# Mutating a nanobody against a Ferrimonas DUF2750 protein

A tryptophan sits on a helix of the target, a DUF2750 domain-containing protein from Ferrimonas, near a strand and an acidic loop. The binder is a nanobody (VHH) modelled against this surface.

Target sequence: MSDALTQEQINAFYSLDSQGRYDHLVEAARASQSLYTLADDQGCVLINTGQEQCLLVWHDPTLVENWIKDDYANCHAMTIALPDFIEKWAPGMAKDGFEVGVAPSLAGEAIVVSAEELAADLG

Starting nanobody: QVQLQESGGGLVQPGGSLRLSCAASGDTSTIDSVGWYRQSPGKQRELVATIFSFDVPLHVYSVKGRFTISRENAKNAWYLQMNSLKPEDTGVYYCHAILKGDGDSWGQGTQVTVSS

The predicted pose of the binder on its target:
């Protein structure tokens, strides 16, 4: 059982720019072997980040919880085991044409990459 | 090879419901995911919902709370339950299977019309 992030760690994370959050996510997800995404009772929610439908990902569920408000209030953090992401999700997402929005800021800014590009950084 | 046949489309009033079905035949063990796409007149085909072979469903925000994708492995069938239908949901709905390797298969589509 991993410890939840402290408020200080959450604040420090969200103060990083998009490249910093991306790099931190890769490091943390490799260590914890997990990613997290937004889901509701009917499945994972794909969010349009301007151009494409994206799966948003974070490395800790408490970071997802900061997004669970307003239109997303009935969502929850869903765990994706890192081996499953690399072996199953990323190839499937590439074939289906989704992208990944990586650790978006609370203002919604994120680096968007292909699932296979992120999987390569994680493996 | 995999062949897909959609059914369940039709004309419905706003607020109504439809259940689309996609029946697969052929080498169905090769299916990695099945998704539903829709195409409105004059627009590009867009993803609505998909479900991976490892039983993870995904949906786009615009149908959140209204559409549910599901599958029945024993019958090689996938479903899209569409509730609270809006005129914006009008279009041809296609079932799409992604296959192991680089293959895919599309159904011929079923018309959904939401109009008063």
């Amino acid at each position: 059982m991993s410890d939840a992030l402290t408020q200080e760690q959450i604040n420090a994370f969200y103060s990083l720019d998009s490249q910093g959050r991306y790099d931190h996510l890769v490091e943390a997800a490799r260590a914890s072997q997990s990613l997290y995404t937004l889901a509701d009772d009917q499945g994972c929610v794909l969010i349009n980040t301007g151009q494409e439908q994206c799966l948003l990902v974070w490395h800790d569920p408490t970071l997802v919880e900061n997004w669970i408000k307003d239109d997303y209030a009935n969502c929850h953090a869903m765990t994706i085991a890192l081996p499953d992401f690399i072996e199953k999700w990323a190839p499937g997402m590439a074939k289906d044409g989704f992208e990944v929005g990586v650790a978006p800021s609370l203002a919604g800014e994120a680096i968007v990459v292909s699932a296979e590009e992120l999987a390569a950084d994680l493996g | 090879q995999v062949q897909l046949q959609e059914s369940g489309g039709g004309l419905v009033q706003p607020g109504g419901s439809l259940r689309l079905s996609c029946a697969a035949s052929g080498d169905t063990s090769t299916i990695d995911s099945v998704g539903w796409y829709r195409q409105s007149p004059g627009k590009q085909r867009e993803l609505v919902a998909t479900i991976f072979s490892f039983d993870v469903p995904l949906h786009v925000y615009s149908v959140k709370g209204r559409f549910t994708i599901s599958r029945e492995n024993a019958k090689n069938a996938w479903y899209l339950q569409m509730n609270s239908l809006k005129p914006e949901d009008t279009g041809v709905y296609y079932c799409h299977a992604i296959l192991k390797g680089d293959g895919d298969s599309w159904g011929q589509g079923t018309q959904v019309t939401v109009s008063s």

All structures and binding effects here are computed, and none is measured. Numbering runs sequentially along each chain and follows no antibody scheme. Each mutant is made from, and compared with, the incumbent: the best design so far.

## F to H at position 52

What would you expect from F to H at position 52, in CDR2? Expect much weaker binding. The phenylalanine lies against the target's W89, G92 and M93, while histidine keeps only G92. A smaller, more polar ring probably covers this hydrophobic surface poorly.

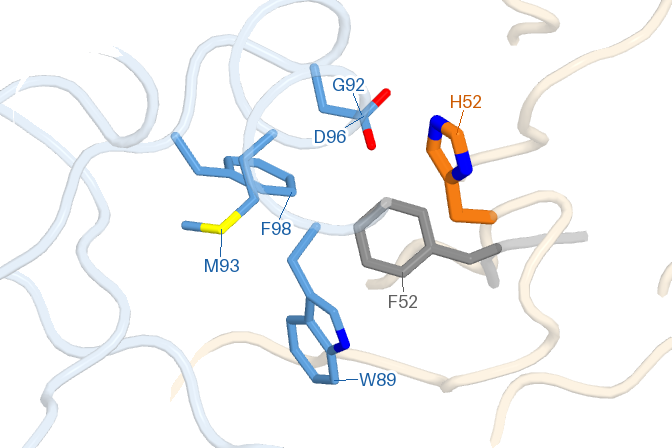
F to H at position 52 near the target's W89, G92, M93, D96 and F98, with the old side chain gray, the new one orange and target residues blue. Each close-up shows one of several predicted models, with close polar atoms joined by dashes; only those that persist from model to model count as bonds in the text.

## H to N at position 59

Should you prioritize H to N at position 59, in CDR2? No, predicted binding falls sharply. The histidine hydrogen-bonds to the target's D40, rests against Q42 and G43, and pairs its backbone with C44 and L46. The mutant cannot be placed reliably, so its contacts offer no explanation.

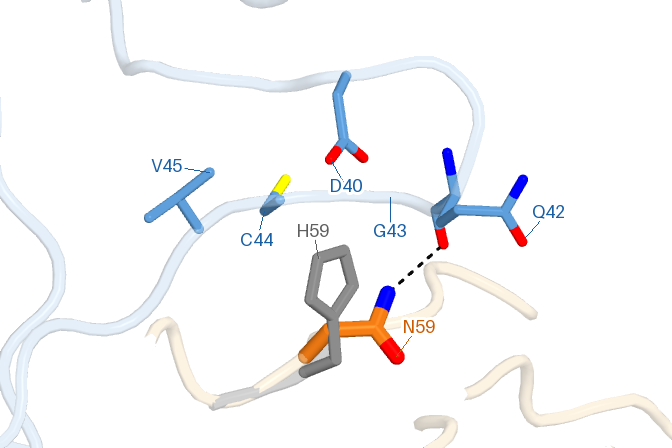
H to N at position 59, with the target's D40 and Q42 to V45.

## F to D at position 54

How would F to D at position 54, in CDR2, change engagement with the target? It weakens predicted engagement. Aspartate forms a salt bridge with the target's K88, but gives up the ring's contact with W89 and sits near the like-charged D84. The binder's D32 and S33 also lose their links to the target's K95 and D96. These costs seem to outweigh the new charge pair.

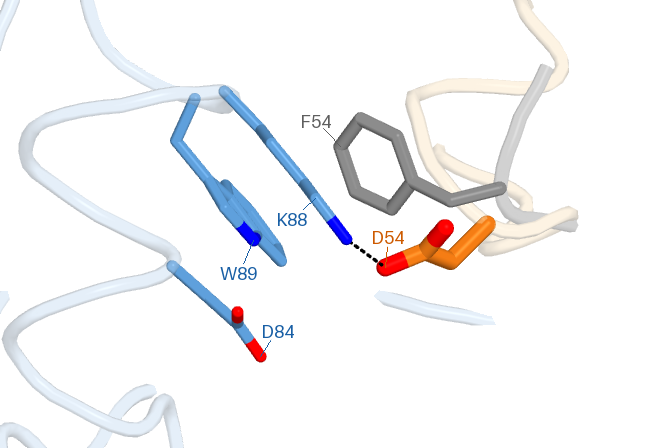
F to D at position 54, with the target's D84, K88 and W89.

## H to G at position 59

Is the mutant with H to G at position 59 a stronger binder or a weaker one? Neither; it is predicted to bind equivalently. Glycine makes no lasting contact, and the pose shifts. The binder's F52 now reaches the target's C44, and its S53 backbone bonds to D96, while some helix contacts lapse. The rearrangement may make up for the missing histidine, which stays in the incumbent.

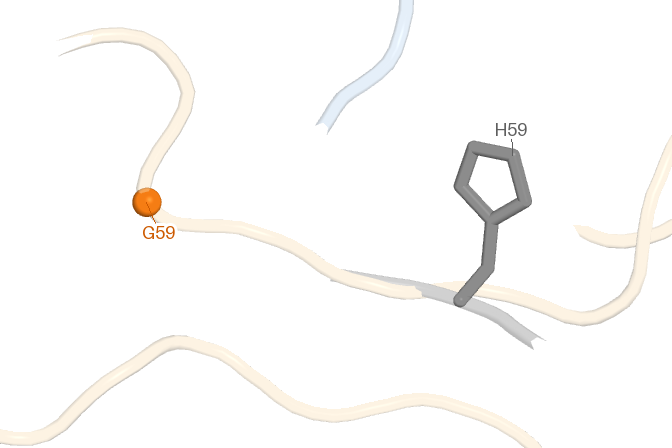
H to G at position 59, with the old binder laid onto the new pose.

## T to A at position 50

Will the target be bound less tightly after T to A at position 50, in CDR2? Yes, far less tightly in the prediction. Both residues touch the target's F98. Farther away, the binder's K64 loses the target's V45 and N74, and its Y61 bonds to the backbone of D71 instead of the side chain. Threonine may help seat the binder, but these changes hardly explain so large a drop.

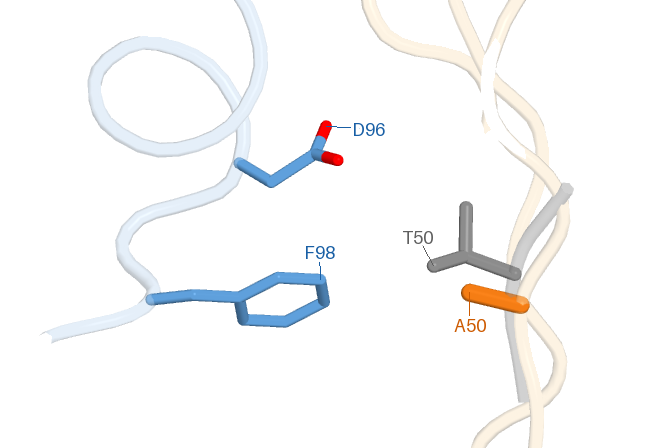
T to A at position 50, with the target's D96 and F98.

## H to V at position 59

Is H to V at position 59 a downgrade? Yes, a predicted downgrade. Valine keeps the backbone pairing with the target's C44 and L46 but loses D40, Q42 and G43. Histidine's contacts probably matter in this pose, since the only replacement that holds level, glycine, comes with a shifted one.

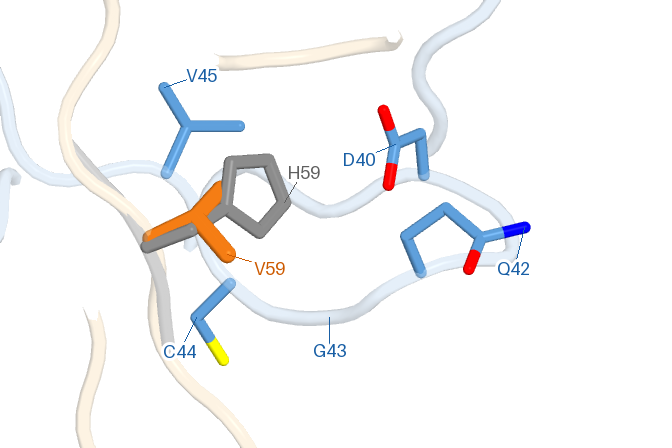
H to V at position 59, with the target's D40 and Q42 to V45.

## P to R at position 57

What would you expect from P to R at position 57, in CDR2? Expect stronger binding. Arginine keeps proline's backbone bond with the target's C44, adds hydrogen bonds to the backbone of D41 and Q42, and lies along Q42. The gain could come from these contacts or from freeing the backbone of proline's constraint. This mutant becomes the incumbent.

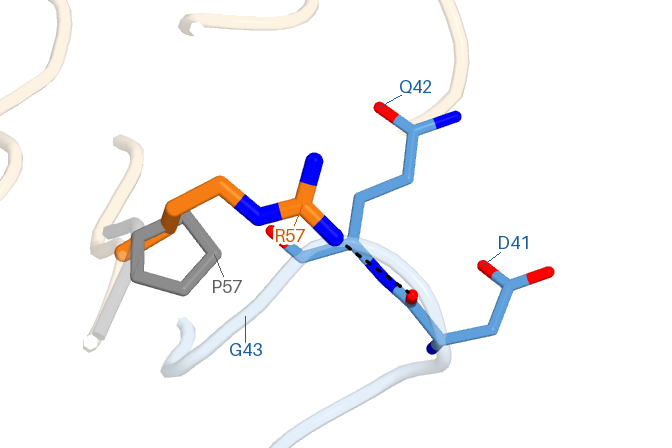
P to R at position 57, with the target's D41, Q42 and G43.

## K to E at position 100

Should you prioritize K to E at position 100, in CDR3? There is no particular reason to, as predicted binding is about the same. Lysine has no stable contact, and glutamate only grazes the target's K95, apparently too loosely for opposite charges to help.

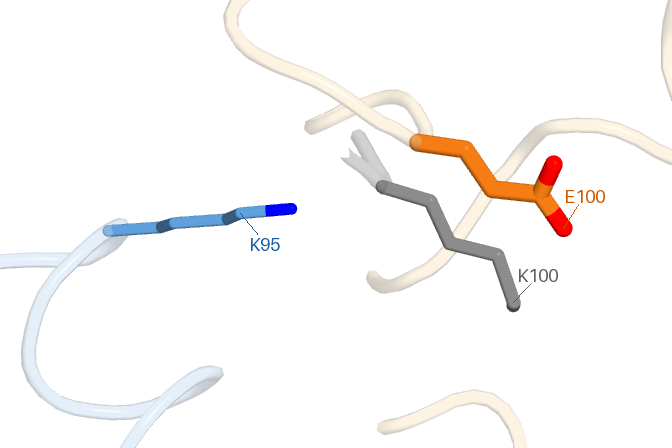
K to E at position 100, with the target's K95.

## I to T at position 98

How would I to T at position 98, in CDR3, change engagement? It leaves predicted engagement about the same. Isoleucine touches the target's K95 and D96. Threonine keeps K95, and the binder's L99 gains a backbone hydrogen bond to that lysine. This polar edge seems not to need a large hydrophobic residue.

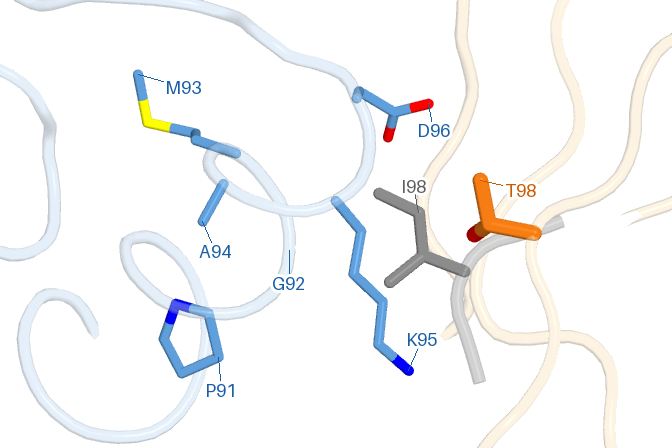
I to T at position 98, with the target's P91 to D96.

## L to F at position 58

Does L to F at position 58, in CDR2, give a stronger binder or a weaker one? A stronger one, by prediction. Leucine contacts the target's C44, L46 and F98, and phenylalanine also reaches L55 and W89. The larger ring probably fills the hydrophobic pocket between strands and helix more fully. The binder's G65 also gains a backbone bond to the target's Q42. The new incumbent carries R57 and F58.

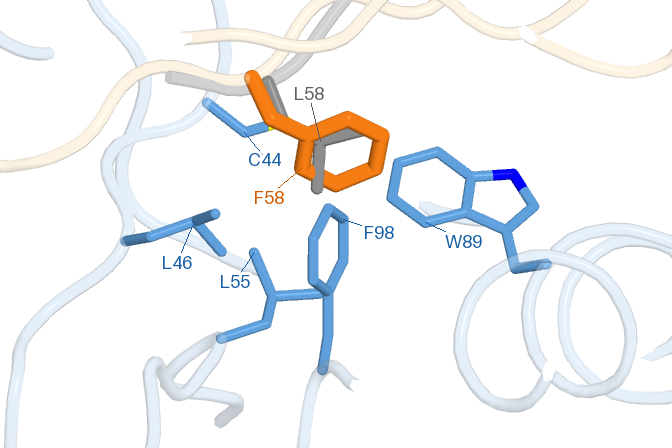
L to F at position 58, with the target's C44, L46, L55, W89 and F98.

## G to Y at position 101

Will the target be bound less tightly after G to Y at position 101, in CDR3? No, about equally tightly in the model. Glycine brushes the target's K95, and tyrosine finds no consistent partner. The binder's K100 gains a backbone bond to K95, with no evident benefit.

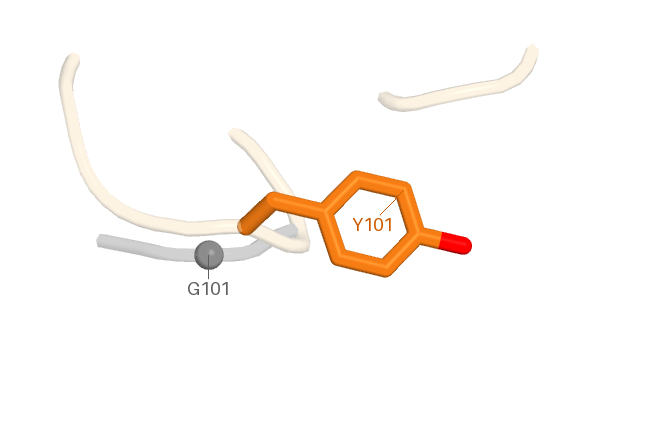
G to Y at position 101.

## F to Y at position 58

Is F to Y at position 58 a downgrade? Yes, a large predicted downgrade. Tyrosine touches the same target residues as phenylalanine, although the binder's F52 loses the target's F98. The added hydroxyl is the likely cause: it may crowd the pocket or be buried without a hydrogen-bond partner.

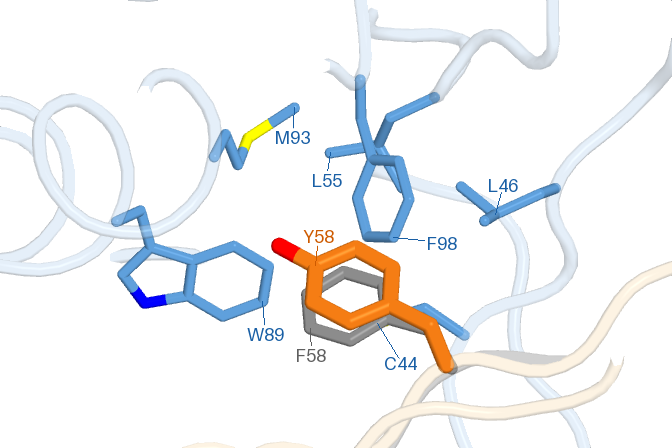
F to Y at position 58, with the target's C44, L46, L55, W89, M93 and F98.

## D to E at position 32

What would you expect from D to E at position 32, in CDR1? Expect roughly unchanged binding. Either acid forms a salt bridge with the target's K95, whose flexible side chain can presumably accommodate the extra length.

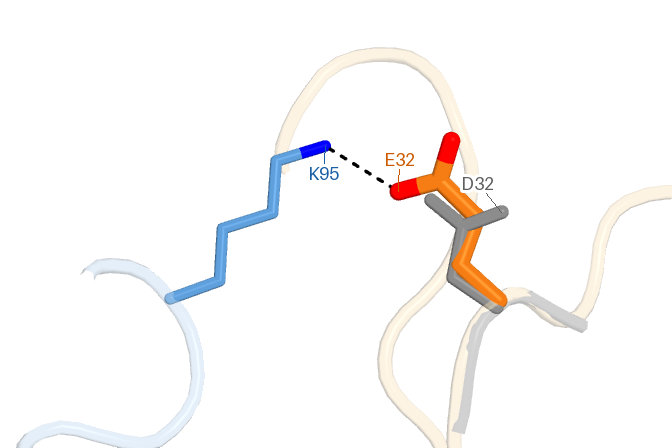
D to E at position 32, with the target's K95.

## V to P at position 56

Should you prioritize V to P at position 56, in CDR2? Not especially, since predicted binding hardly moves. Both small, nonpolar residues rest against the target's W89. The binder's G65 and T68 lose their hydrogen bonds to the target's Q42, while its F52 gains contact with D96.

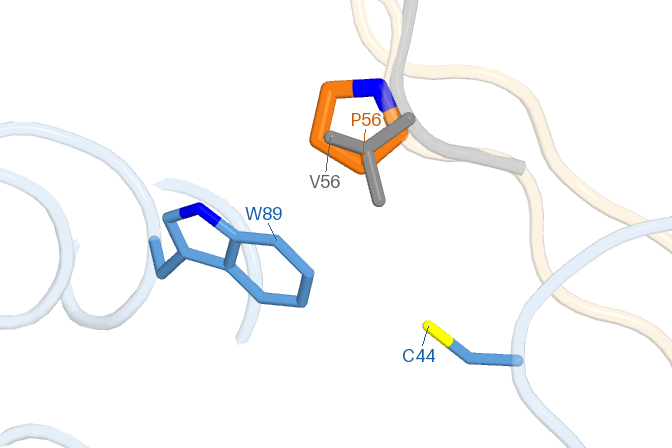
V to P at position 56, with the target's C44 and W89.

## F to E at position 58

How would F to E at position 58 change engagement? It greatly weakens predicted engagement. The mutant has no trustworthy pose, so its contacts are unknown. Replacing the ring with a charge among the target's L46, L55, W89 and F98 is probably costly, in keeping with the tyrosine result.

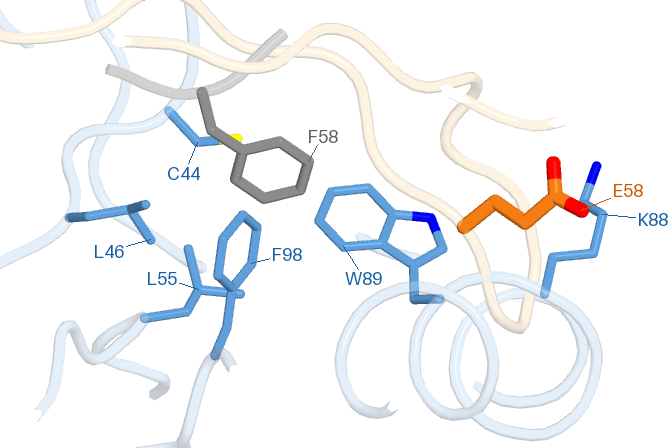
F to E at position 58, laid onto the earlier design's pose, with the target's C44, L46, L55, K88, W89 and F98.

## G to A at position 101

Does G to A at position 101 give a stronger binder or a weaker one? Neither; computed binding is equivalent. Alanine gives up glycine's faint contact with the target's K95, which bonds to the binder's K100 backbone instead. The binder's G65 and T68 again release the target's Q42, suggesting that those bonds contribute little.

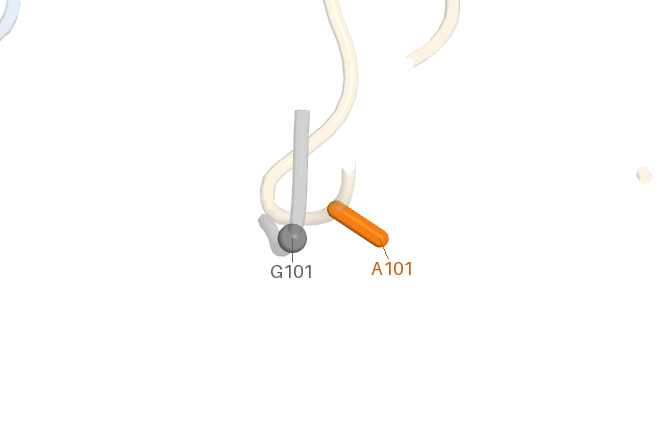
G to A at position 101.

## K to T at position 100

Will the target be bound less tightly after K to T at position 100? No, it is predicted to be held about as tightly. In this incumbent the lysine only skims the target's K95, as does threonine. As with glutamate, the side chain seems too peripheral to matter.

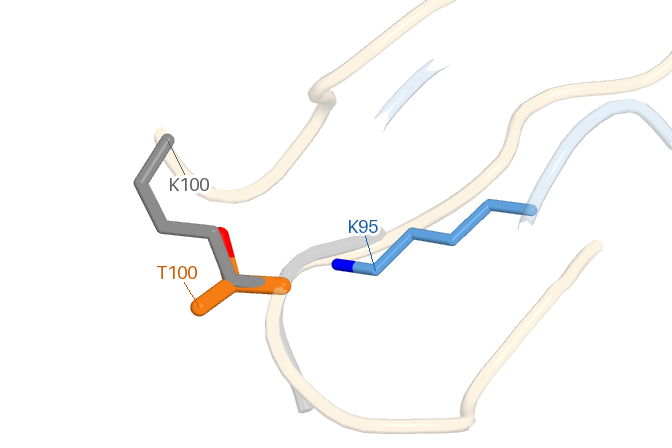
K to T at position 100, with the target's K95.

## R to A at position 57

Is R to A at position 57 a downgrade? No, it is predicted to be a lateral move. Alanine loses arginine's contacts with the target's D41 and Q42 but keeps the backbone bond with C44. With F58 present, those side-chain contacts look dispensable, so the earlier gain may owe more to removing proline. The incumbent keeps R57.

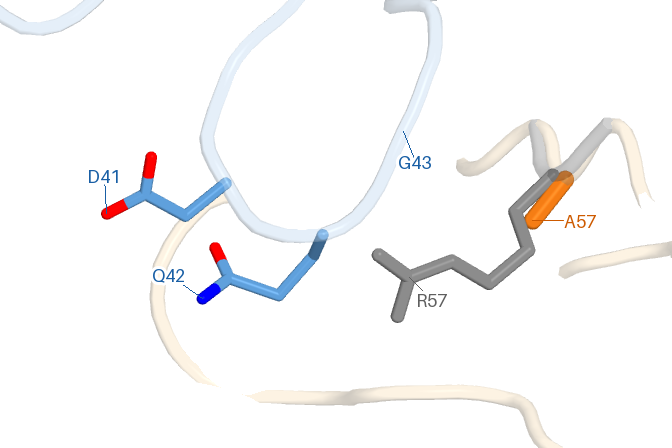
R to A at position 57, with the target's D41, Q42 and G43.

## What this target wants from a binder

The best design carries P to R at position 57 and L to F at position 58, and is predicted to bind better than the start, with a confidently modelled interface.

Final nanobody: QVQLQESGGGLVQPGGSLRLSCAASGDTSTIDSVGWYRQSPGKQRELVATIFSFDVRFHVYSVKGRFTISRENAKNAWYLQMNSLKPEDTGVYYCHAILKGDGDSWGQGTQVTVSS

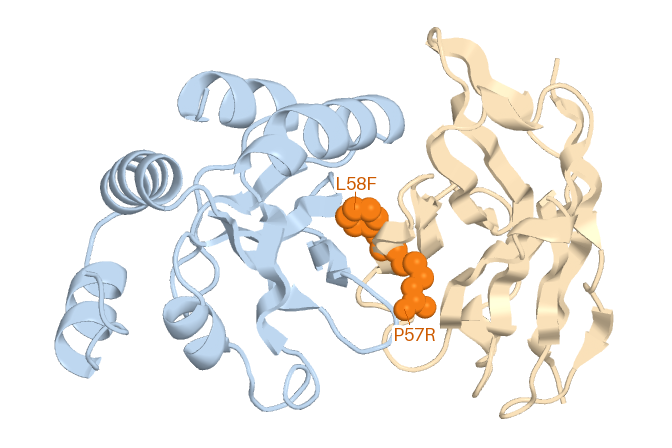
The final complex, with the target pale blue, the binder pale orange and the side chains that differ from the start as orange spheres.

The predictions favor an interface carried by CDR2 and the adjoining framework. The binder's R57, H59 and Y61 pair their backbones with the target's strand at C44 and L46, and its K64 forms a salt bridge with D40. Phenylalanine is preferred at binder position 58, in the pocket lined by the target's C44, L46, L55, W89 and F98, and at positions 52 and 54 against the helix. The predictions also favor threonine at 50, histidine at 59 in this pose, and arginine or alanine at 57.

There is more freedom at the edges. Either acid serves at binder position 32, valine or proline at 56, and the CDR3 mutations tried at 98, 100 and 101 make little predicted difference. The changes to avoid are polar or charged replacements for the phenylalanines, even tyrosine at 58, along with alanine at 50 and asparagine or valine at 59.